# Antibody Fv variants against an Actinomycetes Mtc1 family protein

The target, an Mtc1 family protein from Actinomycetes: MAWTWRFEKADGSETEPAVAPEEFPTQGDAESWIGEVWKELLEGGTDQVTLLDDGSKVYGPMSLHAQDGYEGENV

The starting Fv, numbered sequentially along each chain: VH: QVQLVQSGAEVKKPGSSVKVSCKASGYSLSTSFMEWVRQAPGQGLEWMGIIMAPIEWTDYNQRFKGRVTITADESTSTAYMELSSLRSEDTAVYYCARYTYDHPSFIDLWGQGTLVTVSS VL: DIVMTQTPLSLSVTPGQPASISCRSSQSLLSSSGNNMLHWYLQKPGQSPQLLIYEASNRASGVPDRFSGSGSGTDFTLKISRVEAEDVGVYYCMQTRILPHTFGQGTKLEIK

Backbone model:
């Protein structure tokens, strides 16, 4: 049972994060973590993240670039 | 004390826009999500969308996509919801609500609500 | 989207009698952590909603113990063991398992 983030390029392909990935026991722990490290992830080449609960999507992709967060702002 | 204080009631004409503010006090916006929920007179609660304030990532109920914009200003601890192209069926009380991601994750705090009346 | 269905939509209860409200979700609300992402809110007349029960069965701070929640997966129940006059209002279940978050239709509780 693990909450994890999937680290993605803007096209949705997986990428290696600049901050060591972690497994979290709760959703809140995962959300607290991303709130702390998102700038380092962005600077390290992660464009978006998706929250997974034991591999199943909970929400995302969450763009680390978007000020207003609108989907479809790329081509 | 931890609270969410919303801007005052508004009367709007059809086709205009409204922007409701929600000021957080007693905690940092960067440690939570802010959700927006509305309630038409005599009706139930309808989720409009969410913002993760530090990143300003948003997701919207598709029923409102294209008309709703949620933003946040961390320097003033204030979130905003703007609804455009108003119609009479948009008459409702609009609530902001905190979704904390401390364990456990749930809405634990609601603003007092802002009545928006859309009439000719 | 997860559809939340409450029954009944309205209750009229004599003070001191029990009340029971059902909430059913179209998909399981159980997370891999073992938590049901289902919450109950009470909206008293003229007020904002207030949290009663979180994660199916946990009472929020200050909520009287006559309120209890139960259920798992897709079927959930809110019970009031002895209804009091201050319990009037509309009760909502809400799921936070996935976005978009969704509410039940509400159950209006009135005193007979």
């Amino acid at each position: 049972m693990a909450w994890t983030w999937r680290f993605e390029k803007a096209d949705g392909s997986e990428t290696e994060p600049a901050v060591a990935p972690e497994e979290f026991p709760t959703q809140g722990d995962a959300e607290s973590w991303i709130g702390e490290v998102w700038k380092e992830l962005l600077e390290g080449g992660t464009d978006q993240v998706t929250l997974l609960d034991d591999g199943s999507k909970v929400y995302g992709p969450m763009s680390l670039h978007a000020q207003d967060g609108y989907e479809g702002e790329n081509v | 004390q931890v609270q969410l204080v919303q801007s005052g009631a508004e009367v709007k004409k059809p086709g205009s826009s409204v922007k409701v503010s929600c000021k957080a006090s007693g905690y940092s916006l960067s440690t939570s999500f802010m959700e927006w929920v509305r309630q038409a007179p005599g009706q139930g609660l309808e989720w409009m969308g969410i913002i993760m304030a530090p990143i300003e990532w948003t997701d919207y109920n598709q029923r409102f996509k294209g008309r709703v914009t949620i933003t946040a200003d961390e320097s003033t601890s204030t979130a905003y919801m703007e609804l455009s192209s108003l119609r009479s069926e948009d008459t409702a009380v609009y609530y902001c609500a905190r979704y904390t991601y401390d364990h456990p994750s749930f809405i634990d705090l609601w603003g007092q609500g802002t009545l928006v009346t859309v009439s000719s | 989207d997860i559809v939340m269905t409450q029954t009944p939509l309205s209750l009229s209860v004599t003070p001191g009698q029990p009340a029971s409200i059902s909430c059913r979700s179209s998909q399981s609300l159980l997370s891999s952590s073992g938590n049901n992402m289902l919450h109950w809110y009470l909206q008293k007349p003229g007020q904002s909603p207030q949290l009663l029960i979180y994660e199916a069965s946990n009472r929020a701070s200050g909520v009287p113990d006559r309120f209890s929640g139960s259920g798992s997966g897709t079927d959930f129940t809110l019970k009031i063991s002895r209804v009091e006059a201050e319990d009037v209002g509309v009760y909502y279940c809400m799921q936070t398992r996935i976005l978009p978050h969704t509410f039940g239709q509400g159950t209006k509780l009135e005193i007979k």

All structures here are modelled, and every statement about binding is a prediction from them rather than a measurement.

## Heavy-chain P54->K

What does lysine do in place of this CDR-H2 proline?

It is expected to enhance affinity, and the variant becomes the template for further changes. The proline only grazes target W38, whereas lysine rests against target helix residue G35 and hydrogen-bonds to its backbone. That added reach probably outweighs the contact lost between heavy-chain I55 and target M62.

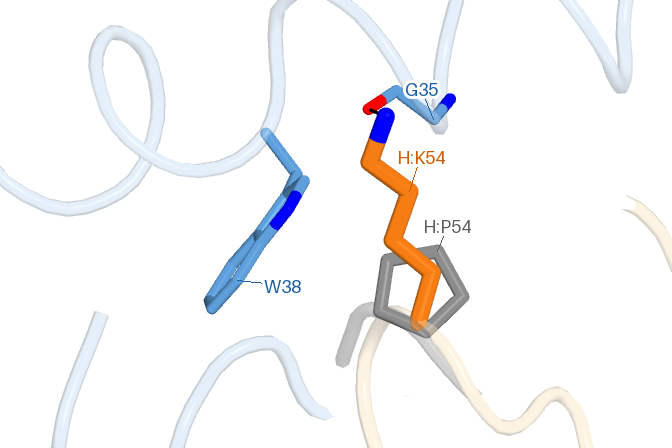
Heavy-chain P54->K near target G35 and W38, with the old side chain gray, the new one orange and target residues blue. In every panel, a dashed line is a polar contact in that particular model; the discussion ignores those that don't recur across predictions.

## Heavy-chain K54->R and light-chain S33->Y

How does arginine at the same position fare alongside a tyrosine in CDR-L1?

The pair ranks far worse. In the template, heavy-chain K54 bonds to target G35, and light-chain S33 to target W3 and the P25 backbone. The variant cannot be placed reliably on the target. Tyrosine may crowd the serine's site, but either change could be responsible.

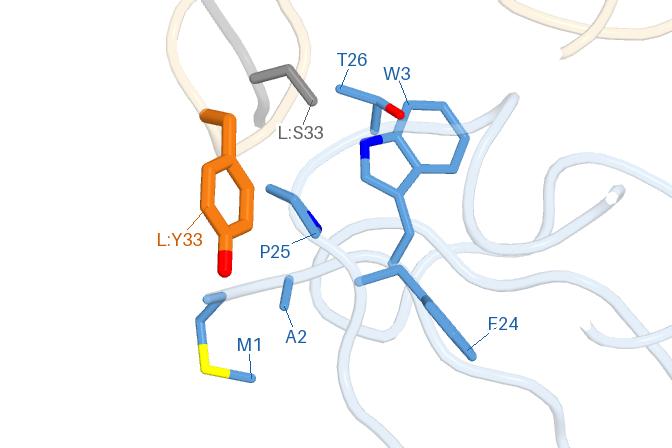
Light-chain S33->Y beside target W3, P25 and T26.

## Heavy-chain W57->M and P104->G

What follows from methionine in CDR-H2 together with glycine in CDR-H3?

This variant ranks better, so both changes enter the template. Tryptophan lies against target Y59 and M62, while methionine keeps only M62; heavy-chain position 104 makes no lasting contact either way.

The pose shifts, bringing heavy-chain I55 against target G35, heavy-chain D59 against target M62, and heavy-chain Y99 into a hydrogen bond with target Q27. Heavy-chain M52 leaves target M62. The gain may come from this reseating, though this comparison cannot separate the two changes.

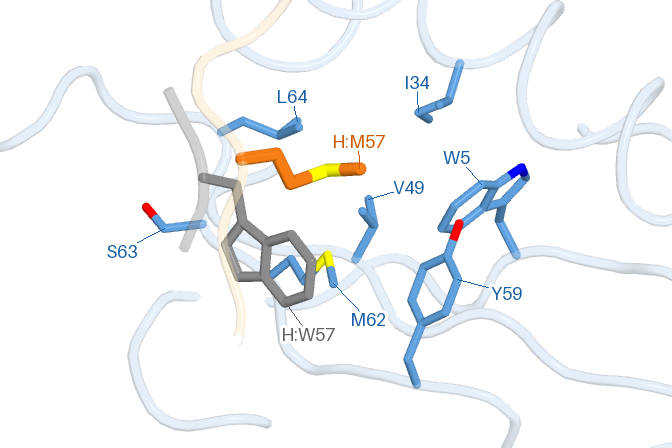
Heavy-chain W57->M among target V49, Y59, M62 and L64.

## Light-chain S31->R

How does a long, charged side chain compare with this CDR-L1 serine?

Arginine is expected to reduce affinity sharply. Serine sits against target W3, and with arginine no dependable binding pose emerges. The site may lack room for it, but there are no new contacts to confirm that.

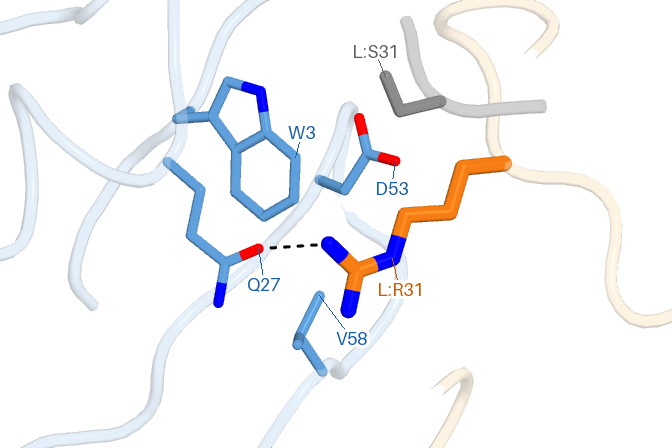
Light-chain S31->R near target W3, Q27, D53 and V58.

## Heavy-chain I55->D

What happens when this CDR-H2 isoleucine becomes an acid?

The variant ranks far worse. Isoleucine covers target helix residues I34, G35 and W38, whereas aspartate makes only a backbone-to-backbone hydrogen bond with target Q67 in a shifted pose. Nearby binder residues find new partners, but heavy-chain M52 loses target I34 and heavy-chain K54 loses target G35. A charge probably suits this largely nonpolar patch poorly.

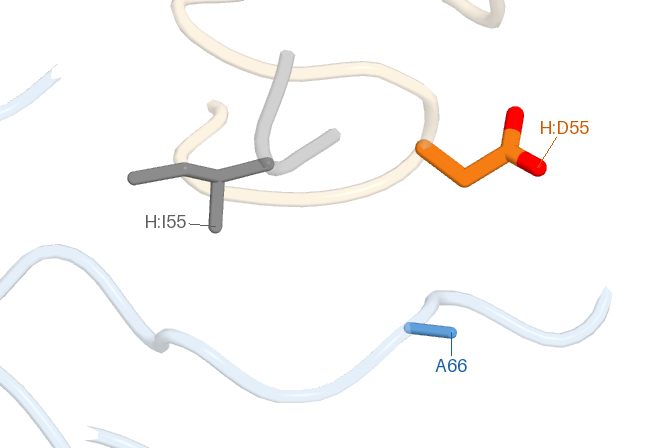
Heavy-chain I55->D near target A66, with the old binder laid onto the new pose.

## Heavy-chain Y99->R

What is the effect of exchanging this CDR-H3 tyrosine for arginine?

Affinity is expected to rise, and the change joins the template. Tyrosine's hydrogen bond to target Q27 gives way to a salt bridge with target E31. Pairing a positive charge with this acidic helix residue is the likely benefit.

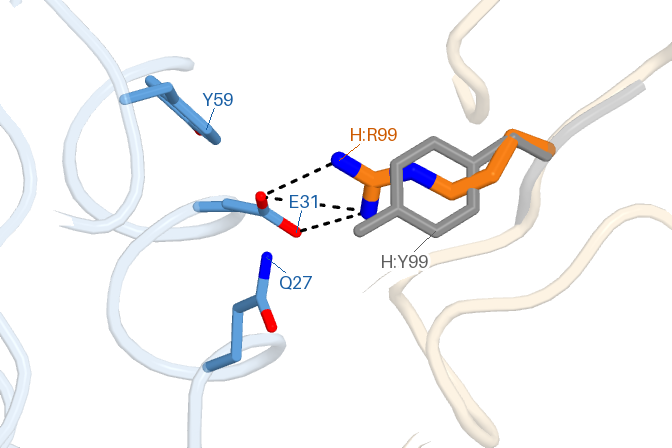
Heavy-chain Y99->R with target Q27, E31 and Y59.

## Heavy-chain I55->T and M57->W

Where does a CDR-H2 carrying threonine and the original tryptophan rank?

It ranks worse than the template. Threonine retains target W38 but gives up isoleucine's contacts with I34 and G35. Tryptophan keeps target M62 and adds Y59 and a hydrogen bond to the P61 backbone, while light-chain S32 loses its bond to target W3. The losses may outweigh the additions, with each change's share uncertain.

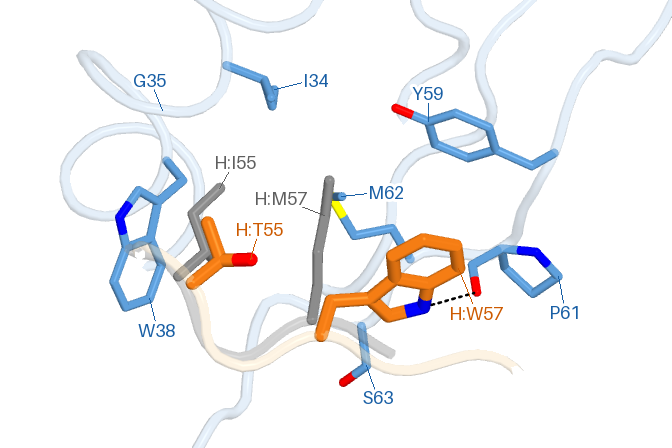
Heavy-chain I55->T and M57->W near target I34, W38, Y59 and M62.

## Heavy-chain D59->V and light-chain S32->I

What if two polar residues, in CDR-H2 and CDR-L1, become branched and nonpolar?

A large reduction in affinity is expected. In the template, heavy-chain D59 meets target M62, and light-chain S32 touches target M1 and hydrogen-bonds to W3 and D53. The variant's placement is too uncertain to read. Removing the serine hydroxyl is a plausible cause, although the valine may also matter.

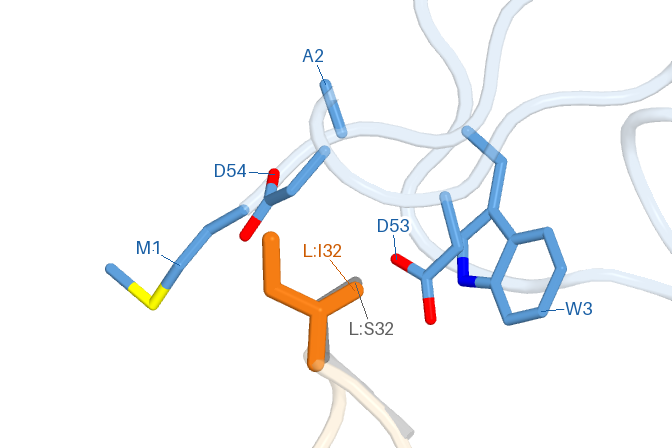
Light-chain S32->I near target M1, W3 and D53, with the variant laid onto the template's pose.

## Light-chain L99->Y

How does an aromatic ring compare with leucine in CDR-L3?

Tyrosine ranks worse. Both residues lean on target strand residue Y59 and share a backbone hydrogen bond with target V58, so the local contacts do not explain the result. Elsewhere, heavy-chain I55 loses target I34, which may reflect a subtly altered fit.

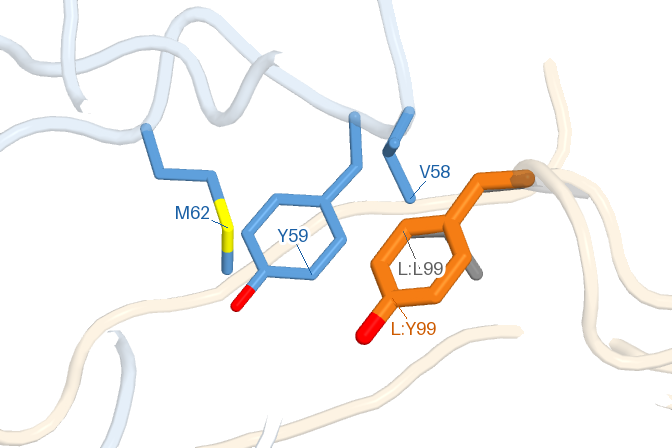
Light-chain L99->Y beside target V58, Y59 and M62.

## Heavy-chain I55->M

What does an unbranched nonpolar side chain do in place of isoleucine?

Methionine is expected to reduce affinity. It reaches the same target residues, I34, G35 and W38, and heavy-chain M57 gains target V49 and L64. However, heavy-chain K54 no longer packs against target G35, nor light-chain S32 against target M1. The stiffer isoleucine may fit the helix more closely.

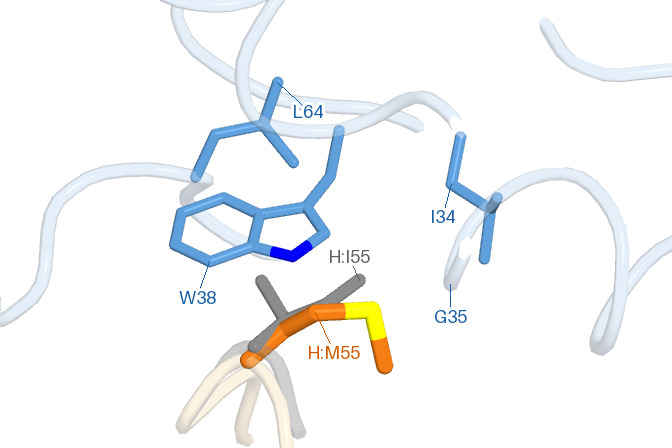
Heavy-chain I55->M with target I34, G35, W38 and L64.

## Heavy-chain M57->W

How does the original tryptophan fare when restored alone?

It ranks worse, which isolates a preference for methionine here. Tryptophan keeps target M62 and adds Y59, yet light-chain S32 again loses its hydrogen bond to target W3. The bulky ring may alter how the whole Fv sits, gaining a local contact at the cost of one on the other chain.

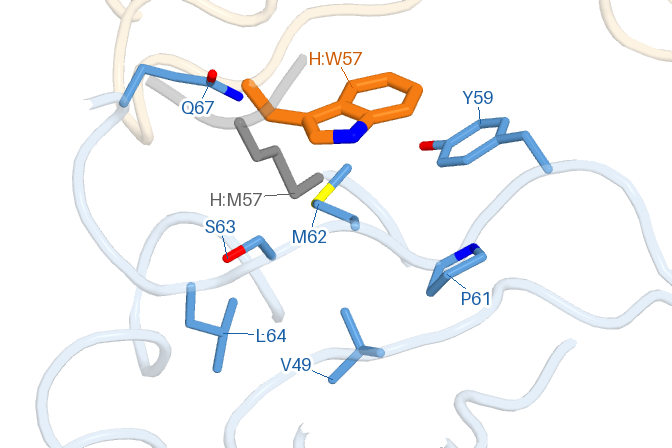
Heavy-chain M57->W near target Y59, P61, M62 and L64.

## Heavy-chain I55->L and light-chain M37->L

What comes of placing leucine in both CDR-H2 and CDR-L1?

Together the changes are expected to reduce affinity greatly. Heavy-chain L55 keeps target I34 and W38 but misses G35, while heavy-chain M57 gains target L64. Light-chain position 37 only brushes target Q27 before and after. These small differences do not account for so large a drop, and neither change can be singled out.

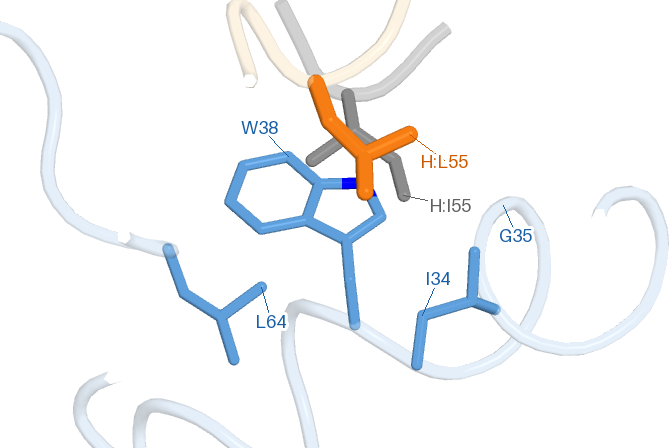
Heavy-chain I55->L beside target I34, G35, W38 and L64.

## Heavy-chain I55->V and M57->W

How does tryptophan do when its CDR-H2 neighbor is shortened to valine?

This combination ranks worse. Valine keeps target W38 but trades I34 and G35 for loop residues M62 and L64. Tryptophan adds target Y59 and a bond to the P61 backbone, and heavy-chain M52 gains target M62. Light-chain S32 loses its bond to target W3 once more. Since tryptophan alone also ranks worse, valine's own effect is unclear.

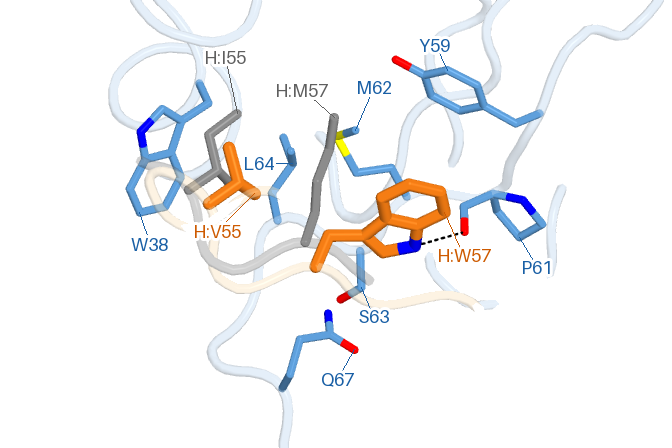
Heavy-chain I55->V and M57->W among target W38, Y59, P61, M62 and L64.

## Heavy-chain M57->L and light-chain S33->T

What do two conservative changes in CDR-H2 and CDR-L1 bring?

Lower affinity is expected. Leucine meets target M62 as methionine does, and threonine preserves serine's hydrogen bonds to target W3 and the P25 backbone. Heavy-chain Y60 even gains a bond to target Q67, so the contacts leave the decline unexplained.

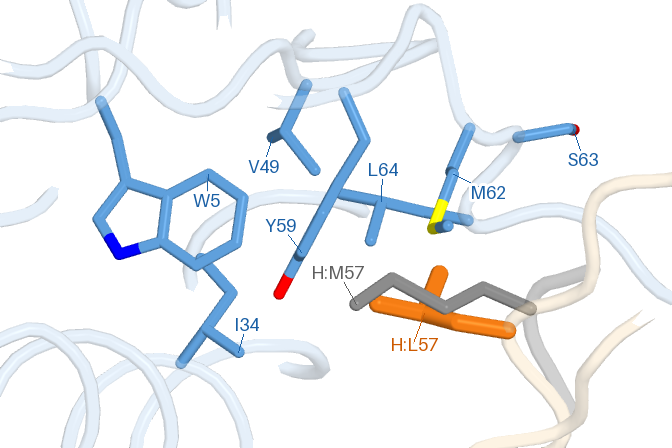
Heavy-chain M57->L near target V49, Y59, M62 and L64.

## Heavy-chain R99->D and light-chain S33->D

What results from putting aspartate into both CDR-H3 and CDR-L1?

The variant ranks worse. Heavy-chain D99 loses arginine's salt bridge to target E31 and finds no stable partner. Light-chain D33 still bonds to target W3, swaps the P25 backbone bond for one to Q27, and rests against W3 and T26.

Heavy-chain M57 gains target L64, but heavy-chain Y101 leaves target S32 and light-chain S31 leaves target W3. Charge reversal near target E31 is a likely contributor, though it is not tested alone.

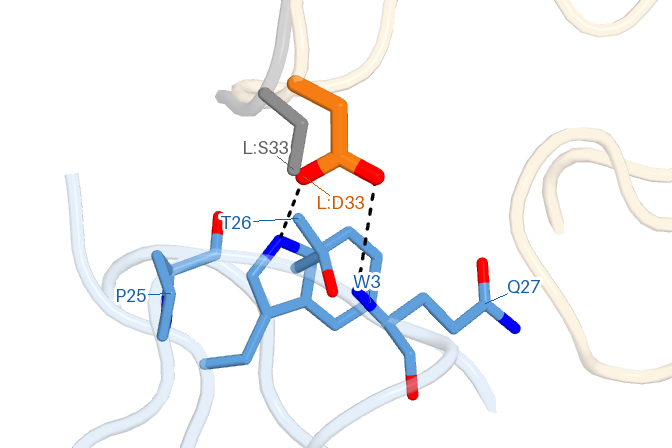
Light-chain S33->D with target W3, P25, T26 and Q27.

## The design with heavy-chain P54->K, W57->M, Y99->R and P104->G

The best design in the series has this sequence: VH: QVQLVQSGAEVKKPGSSVKVSCKASGYSLSTSFMEWVRQAPGQGLEWMGIIMAKIEMTDYNQRFKGRVTITADESTSTAYMELSSLRSEDTAVYYCARRTYDHGSFIDLWGQGTLVTVSS VL: DIVMTQTPLSLSVTPGQPASISCRSSQSLLSSSGNNMLHWYLQKPGQSPQLLIYEASNRASGVPDRFSGSGSGTDFTLKISRVEAEDVGVYYCMQTRILPHTFGQGTKLEIK

With four heavy-chain changes and an unaltered light chain, it ranks far better than the start, and its interface is predicted with confidence.

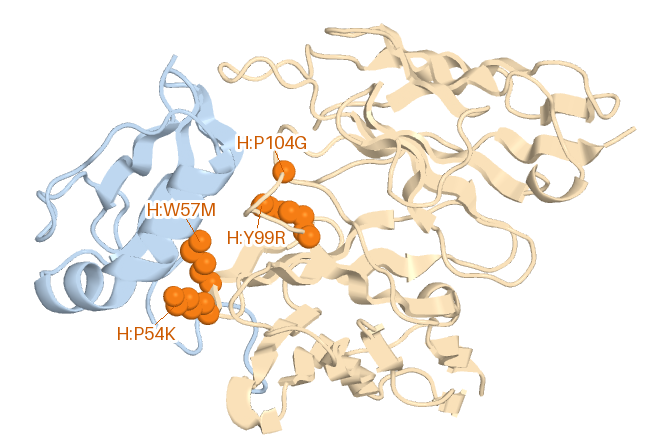
The whole final complex, with the target pale blue, the binder pale orange and side chains that differ from the start as orange spheres.

## What the predictions favor against this target

Along the target helix, the predictions favor a nonpolar contact supported by positive charges. Heavy-chain I55 covers target I34, G35 and W38. Heavy-chain R99 pairs with target E31, and heavy-chain K54 bonds to the target G35 backbone and, in the final model, forms a salt bridge with E36. Heavy-chain F33, M52 and Y101 add packing on the same helix.

Around target Y59 and M62, they favor moderately sized nonpolar side chains: methionine over tryptophan at heavy-chain 57, and leucine over tyrosine at light-chain 99. Near target W3 and D53, they favor keeping the small, polar light-chain S31, S32 and S33, with light-chain R97 supplying a salt bridge to target D53.

The predictions argue against replacing heavy-chain I55, especially with an acid, and against bulky side chains at the three light-chain serines, although only S31 is changed alone. They also caution against judging a change by its added contacts, since a local gain can come with a loss elsewhere in the interface.